Scientist: The target is a DUF434 domain-containing protein from Eubacteriaceae, and the binder is a nanobody. Both are numbered sequentially along the chain, with no antibody scheme.

Target sequence: MANAKRGFVPEDRRNFSSSALPVLQAASSDVCHLLNRGYSLSPTLTFVANHYQLSVRQRLAIMRSVCSTEQREQRTRKIVDPAALKGQTVWIDGFNQIITLEVMACRSPLFLGMDGAVRDLAALRGTYRLIPETAWAVRSLLRFLKSVDVGAAVILLDAPVSNSGRLRQAIFEANAAFGLDLAVPLIRGVDAELSGHNLVMTADSAVLDRCAGWINFTGSLAQQQPYPLIQVWQ

Starting nanobody: QVQLVEYGGGSVQAGGYLRLSCVASGSTSSIAATGWYRQAPGKERELVASISNVDYEMYADSVKGRFTISRDNAKNTVYLQMNSLKPEDTAVYYCAARVKGSYTSLYWGQGTQVTVSS

Folding the sequences together gives this model.
């Protein structure tokens, strides 16, 4: 009877309640300050999260939301207007984008990053399964690509992830309604492949720091949904 | 500023239909998306359907195939056509809107009661 919602655990009601937000914003401010002074994220977040006694989920939300001021500026400068995709090839971080859209369709917590990207806490570490919301997520991605008249789309899927082949098949089946020039390669090293391109769809922070240009698709689509995002920073 | 007013609530028998209207006023050109939430007694408010300013639609699984959301830009109105109504659809229905550039909050209507008797 009870369905697990992608990107949600029951503790998130308390983890991201209105009463929890001030502590999260204080912790995020501390993390951002230390990042701006050259500290690396992982040890900084461990130190700050222990100080504020943050839960694992709260720590993950800060990790996925906070960057240095320099990173914010650099990532923002590289955002590409979707209209520029007309006739071009776009390179898509398949699981990253599709999972965030599934979380959106589940109405699970979504987080606004300092860089404007929208991220989730699904944390599926190679254990992906298709869910009923996958159909909407895939259709929403393909509808976007059609609406901007993209020349071709390359949706990269990490081959080691469970059910990557089933997701590939679902994408091809959905494309029958859109007729896009579409490839869905299963590869290793998706992040490395994406980092070499100038028209990338991802919210992965490491790729955003290395790529030449990116499309903030999850941010754009979140504006088209009437439910609130969580902002753990200020 | 955006203001939302719901119309069309009422009582119907199971299997019946209703059409809700959400009329927006104020800075309506700033609306990016409109949705219908519902809240049954003792339950949390849930999003049941939404439509964006570029006609992206989304439906909760519990209403898919029975409810249809639509938009009339000339009237600044969003409709929810509710068919094949069930007693479990009984709730207060709220219109909510996201305005452009706002990520963490929504504008809300006052709500309209829908009651479906068996």
């Amino acid at each position: 009877m009870a369905n697990a919602k992608r990107g949600f655990v029951p503790e998130d009601r308390r983890n991201f309640s209105s009463s929890a937000l001030p502590v999260l914003q204080a912790a995020s401010s501390d993390v951002c300050h230390l990042l701006n002074r050259g500290y690396s994220l992982s040890p900084t977040l461990t130190f700050v999260a222990n100080h504020y006694q943050l839960s694992v989920r709260q720590r993950l939300a800060i990790m996925r939301s906070v960057c240095s001021t320099e990173q914010r500026e650099q990532r923002t400068r590289k955002i590409v207007d979707p209209a520029a995709l007309k006739g071009q090839t776009v390179w898509i971080d398949g699981f990253n984008q599709i999972i965030t859209l599934e979380v959106m369709a589940c109405r699970s917590p979504l987080f606004l990053g300092m860089d404007g990207a929208v991220r989730d806490l699904a944390a599926l570490r190679g254990t992906y399964r298709l869910i009923p919301e996958t159909a909407w997520a895939v259709r929403s991605l393909l509808r976007f690509l059609k609406s901007v008249d993209v020349g071709a789309a390359v949706i990269l899927l990490d081959a080691p992830v469970s059910n990557s082949g089933r997701l590939r098949q679902a994408i091809f089946e959905a494309n029958a309604a859109f007729g896009l020039d579409l490839a869905v390669p299963l590869i290793r090293g998706v992040d490395a492949e994406l980092s070499g391109h100038n028209l990338v769809m991802t919210a992965d922070s490491a790729v955003l720091d290395r790529c030449a240009g990116w499309i903030n698709f999850t941010g754009s689509l979140a504006q088209q949904q009437p439910y609130p995002l969580i902002q753990v920073w200020q | 500023q955006v203001q939302l007013v719901e119309y069309g609530g009422g009582s119907v028998q199971a299997g019946g239909y209703l059409r809700l209207s959400c009329v927006a006023s104020g800075s309506t050109s700033s609306i990016a998306a409109t949705g219908w939430y519902r809240q049954a007694p003792g339950k949390e408010r849930e999003l049941v359907a939404s439509i964006s300013n570029v006609d992206y639609e989304m439906y909760a699984d519990s209403v898919k195939g029975r409810f249809t959301i639509s938009r009339d830009n000339a009237k600044n109105t969003v409709y929810l056509q509710m068919n094949s109504l069930k007693p479990e659809d009984t709730a207060v229905y709220y219109c909510a809107a996201r305005v452009k550039g706002s990520y963490t909050s929504l504008y809300w209507g006052q709500g309209t009661q829908v009651t479906v008797s068996s």

What does the site look like?

Colleague: It combines helical target residues, including A105, W136, R143 and L221 to Q224, with a loop running from Q225 to L229. Nothing here is measured: the structures are predictions, and every statement about binding is inferred from them.

Scientist: What happens with R98→F in the binder's CDR3?

Colleague: That mutant ranks far worse, so the starting design remains the parent sequence. R98 hydrogen-bonds to the backbone of target A222, Q225 and Y227 and rests against Q223. With phenylalanine, the nanobody cannot be placed reliably, plausibly because the ring cannot donate those bonds.

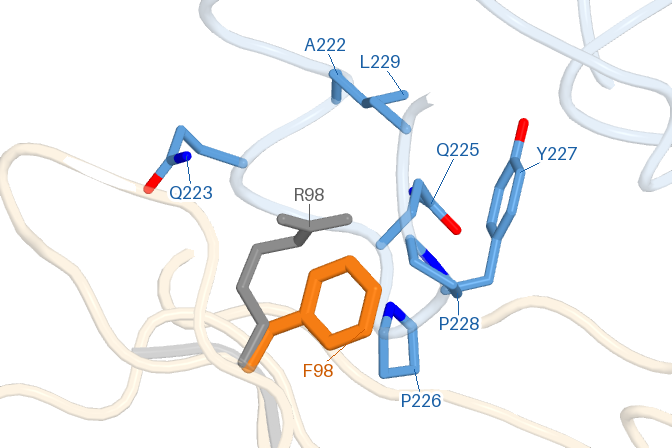
R98→F overlaid on the parent pose near target A222, Q225 and Y227, with the old side chain gray, the new one orange and target residues blue. Each close-up shows one of several predicted models, with close polar atoms joined by dashes; the description keeps to bonds found in a majority of the models.

Scientist: How about A32→T in CDR1 together with D55→G in CDR2?

Colleague: Predicted binding is improved, and both swaps enter the parent sequence. A32 only grazes target Q223 and Q224, whereas T32 hydrogen-bonds to the Q223 backbone. Binder position 55 keeps its backbone bond to target R143, while binder Y56 loses one to the backbone of target S140. The threonine's new bond may explain the gain, but neither swap is tested alone here.

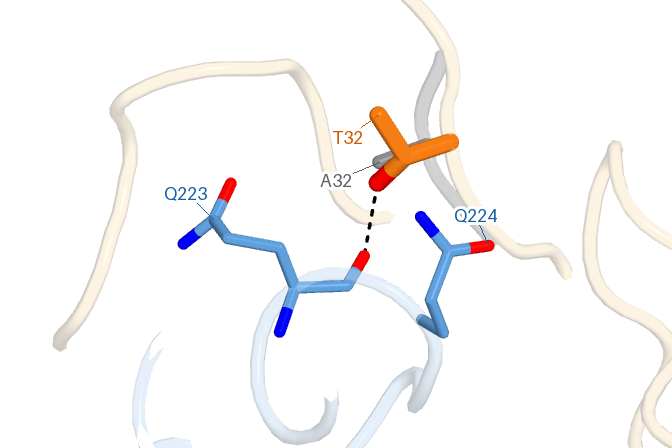
A32→T beside target Q223 and Q224.

Scientist: And Y56→L with M58→L, both in CDR2?

Colleague: The modelled interface improves, and both leucines are carried forward. Y56 lies against target S140, R143, L221 and Q224, while L56 meets W136 and R143. L58 keeps methionine's contacts with target A105 and W136 and adds R107, though binder V54 loses its contact with target Q224. Compact hydrophobic side chains may suit the surface around the tryptophan, but the credit belongs to the pair.

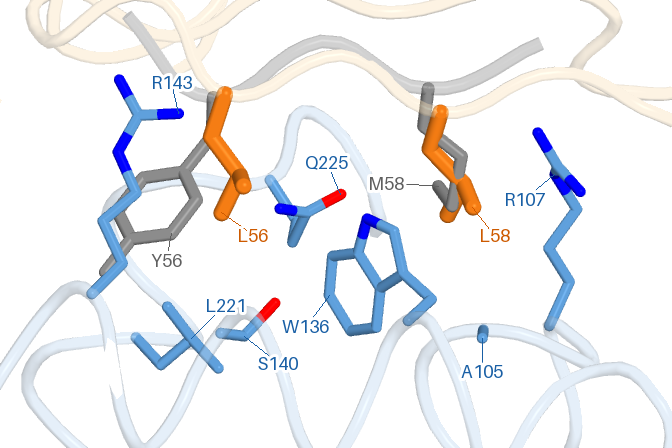
Y56→L and M58→L among target A105, R107, W136 and R143.

Scientist: What does T34→F do in CDR1?

Colleague: Predicted binding is weaker, so T34 stays. Threonine and phenylalanine both just brush target P226, and the contacts do not explain the loss.

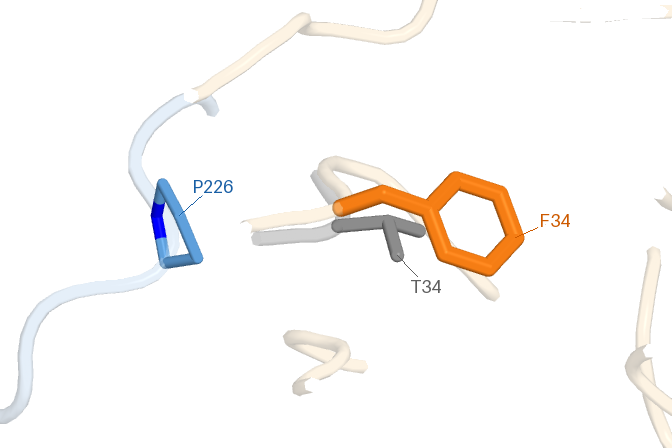
T34→F next to target P226.

Scientist: What about G101→S in CDR3?

Colleague: Predicted binding is essentially unchanged, and the parent sequence keeps glycine. The backbone hydrogen bond from G101 to target Q223 gives way to a faint contact, and neighbouring binder S102 loses its own backbone bond to Q223. That suggests these bonds contribute little, or that something offsets their loss.

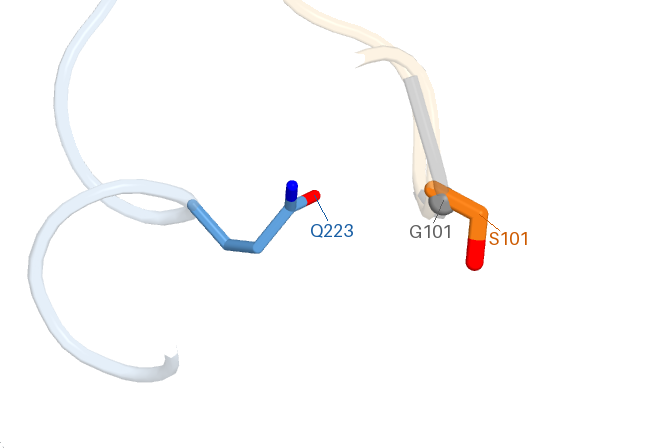
G101→S beside target Q223.

Scientist: Suppose G55→D puts the original aspartate back in CDR2.

Colleague: This mutant ranks better and becomes the parent sequence. Either residue makes only marginal contact with target R143 in this setting, so direct contacts offer no explanation. Longer-range attraction between aspartate and arginine is one possibility. The result also hints that T32 drove the earlier paired gain, although the neighbouring residues have since changed.

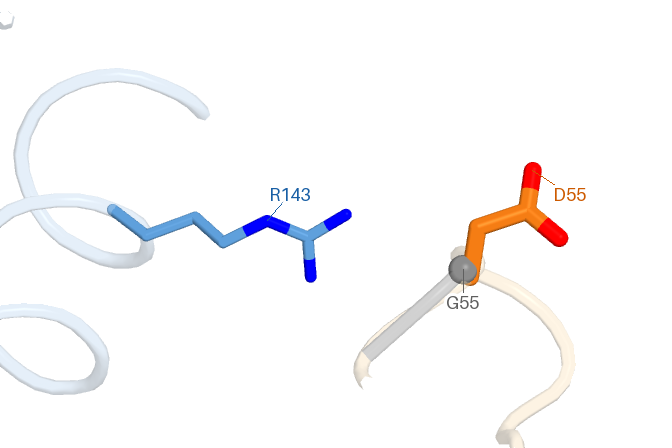
G55→D near target R143.

Scientist: How does R98→E fare in CDR3?

Colleague: Predicted binding is greatly reduced, and R98 stays. In place of arginine's bonds to the backbone of target A222, Q225 and Y227, there is no dependable binding arrangement at all. Glutamate, like phenylalanine, cannot donate side-chain hydrogen bonds to backbone carbonyls, which could account for both outcomes.

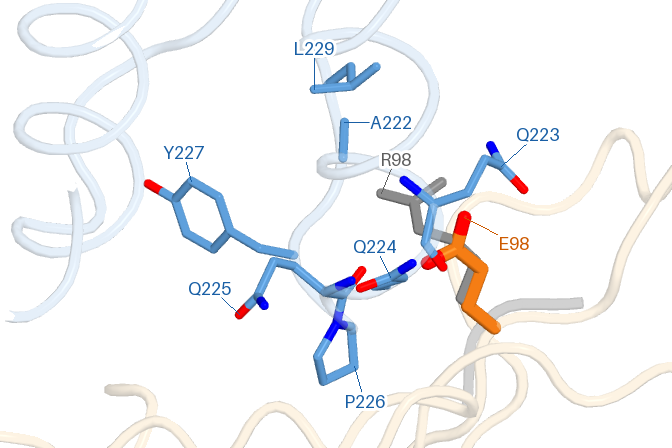
R98→E overlaid on the parent pose near target A222, Q223, Q225 and Y227.

Scientist: What of L58→Y in CDR2 combined with G101→N in CDR3?

Colleague: The modelled interface deteriorates sharply, so neither is kept. L58 sits against target A105 and W136, whereas Y58 contacts R107 instead. Binder L56 also loses target W136, and binder S50 loses a hydrogen bond to target Q225. N101 retains the backbone bond to target Q223, which binder Y103 now touches too. The bulky tyrosine may disturb CDR2 packing, but the asparagine cannot be ruled out.

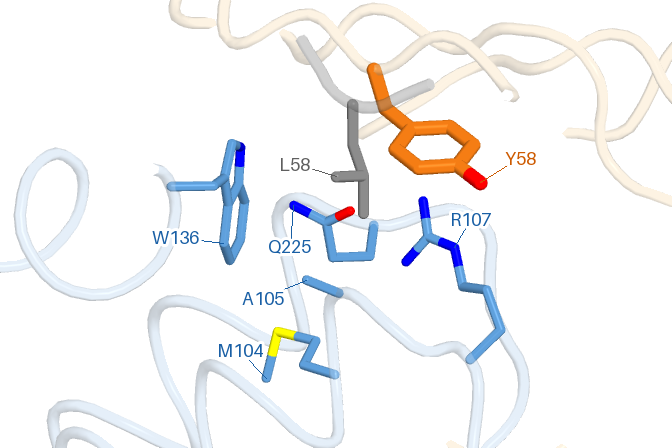
L58→Y among target A105, R107, W136 and Q225.

Scientist: And T34→Y in CDR1?

Colleague: It ranks worse, leaving the parent sequence as it is. Tyrosine, like threonine, hardly reaches target P226, and binder L56 loses a contact it has with target L221 in the parent. Since both aromatic swaps at position 34 lose ground, a large ring there may unsettle the nanobody's own packing.

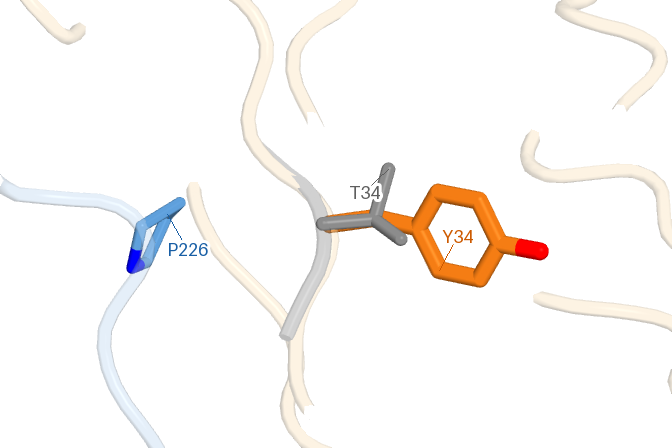
T34→Y next to target P226.

Scientist: What comes of D55→E in CDR2 with Y103→D in CDR3?

Colleague: Predicted binding is much weaker, and both swaps are dropped. In the parent, D55 only skims target R143, while Y103 lies against target L112 and L229 and bonds backbone to backbone with L229. The mutant has no trustworthy placement. Replacing a ring with a charge beside those leucines is a likely cost, though its effect is not separated from that of E55.

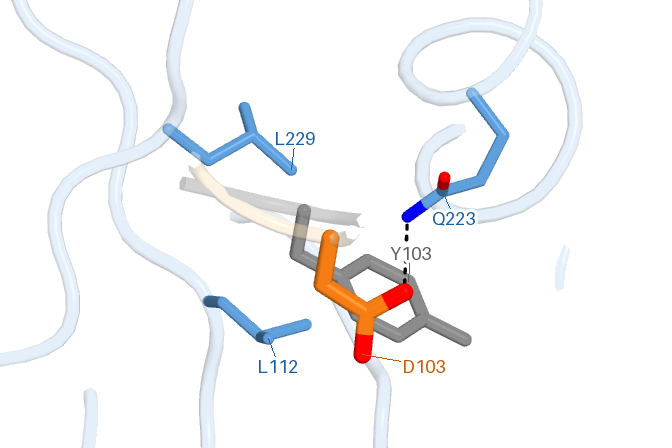
Y103→D near target L112, Q223 and L229.

Scientist: How about Y59→G in CDR2 with Y103→N in CDR3?

Colleague: The pair ranks far worse and is not adopted. Y59 has no consistent target contact, while G59 makes a backbone hydrogen bond to target R107. N103 still touches target L112 and bonds to Q223, but loses tyrosine's packing and backbone bond with L229. Elsewhere, binder V54 gains contact with target Q224, and binder D55 forms a salt bridge with target R143. However, binder L47 leaves target R107 and P226, and binder S50 loses its bond to target Q225. The new contacts apparently cannot make up for the losses, and either swap could be responsible.

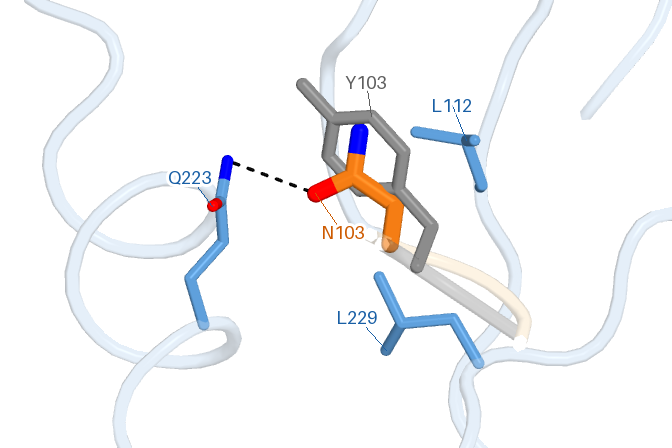
Y103→N near target L112, Q223 and L229.

Scientist: What if D55→F in CDR2 accompanies Y103→F in CDR3?

Colleague: Predicted binding is strongly reduced, so the parent sequence stands. F103 preserves tyrosine's contacts with target L112 and L229, including the backbone bond, and adds Q223. F55, like aspartate, scarcely meets target R143, but binder V54 loses its backbone bond to that arginine. This points tentatively to position 55, although the missing tyrosine hydroxyl could matter too.

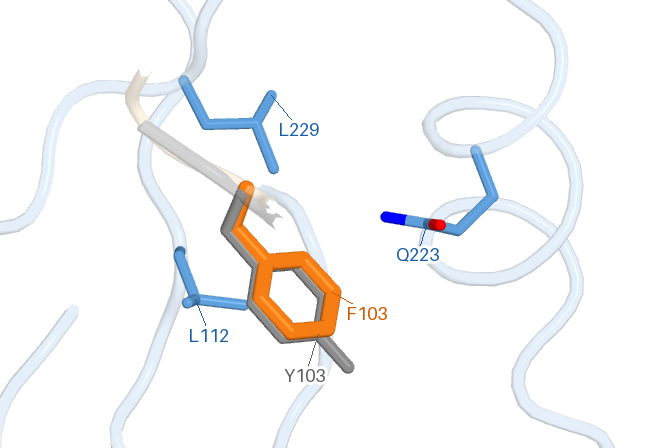
Y103→F near target L112, Q223 and L229.

Scientist: What does L106→F do in CDR3?

Colleague: It ranks far worse, and leucine stays. L106 fits against target P226 and P228, while the phenylalanine mutant yields no convincing complex. Both side chains are hydrophobic, so the likely problem is size or shape beside the rigid prolines.

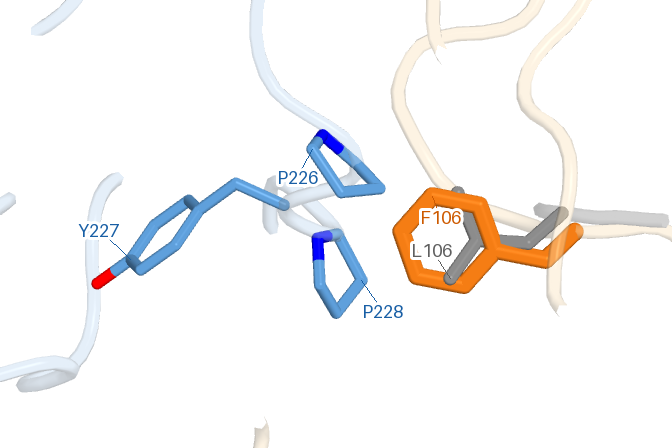
L106→F beside target P226, Y227 and P228.

Scientist: And L56→M in CDR2?

Colleague: The modelled interface deteriorates greatly, so L56 is retained. Methionine keeps leucine's contacts with target W136 and L221 but trades R143 for Q224. The hydrogen bonds from binder S50 to target Q225 and from binder V54 to target R143 disappear, although binder Y103 gains contact with target Q223. Both tyrosine and leucine at position 56 reach R143, so that contact may help seat CDR2.

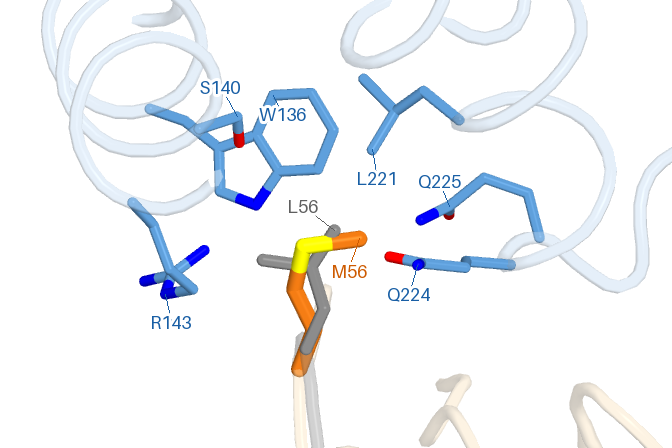
L56→M among target W136, R143, L221 and Q224.

Scientist: Which design is best overall?

Colleague: The one carrying A32→T, Y56→L and M58→L, with D55 restored. It ranks far better than the start, and its interface is predicted with confidence.

Final nanobody: QVQLVEYGGGSVQAGGYLRLSCVASGSTSSITATGWYRQAPGKERELVASISNVDLELYADSVKGRFTISRDNAKNTVYLQMNSLKPEDTAVYYCAARVKGSYTSLYWGQGTQVTVSS

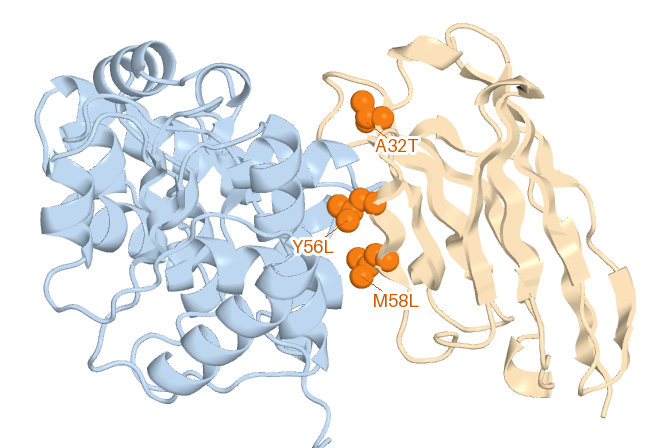
The whole final complex, with the target pale blue, the binder pale orange and side chains that differ from the start as orange spheres.

Scientist: So what does this target want from a binder?

Colleague: In CDR3, the predictions favor arginine at 98 to donate hydrogen bonds to the target backbone, and leucine at 106 against target P226 and P228. Tyrosine at 103 appears to suit target L112 and L229, though it only ever changes alongside another residue.

In CDR2, they favor leucines at 56 and 58 around target W136, and aspartate over glycine at 55 near target R143. In CDR1, threonine at 32 offers a hydrogen bond to target Q223. Binder A33, Y37, L47 and S50 also gather around target P226, but their preferences are untested.

The predictions argue against phenylalanine or glutamate at binder position 98, aromatic rings at 34, phenylalanine at 106 and methionine at 56. Less certainly, they disfavor bulky rings at 55 or 58 and small polar residues at 103.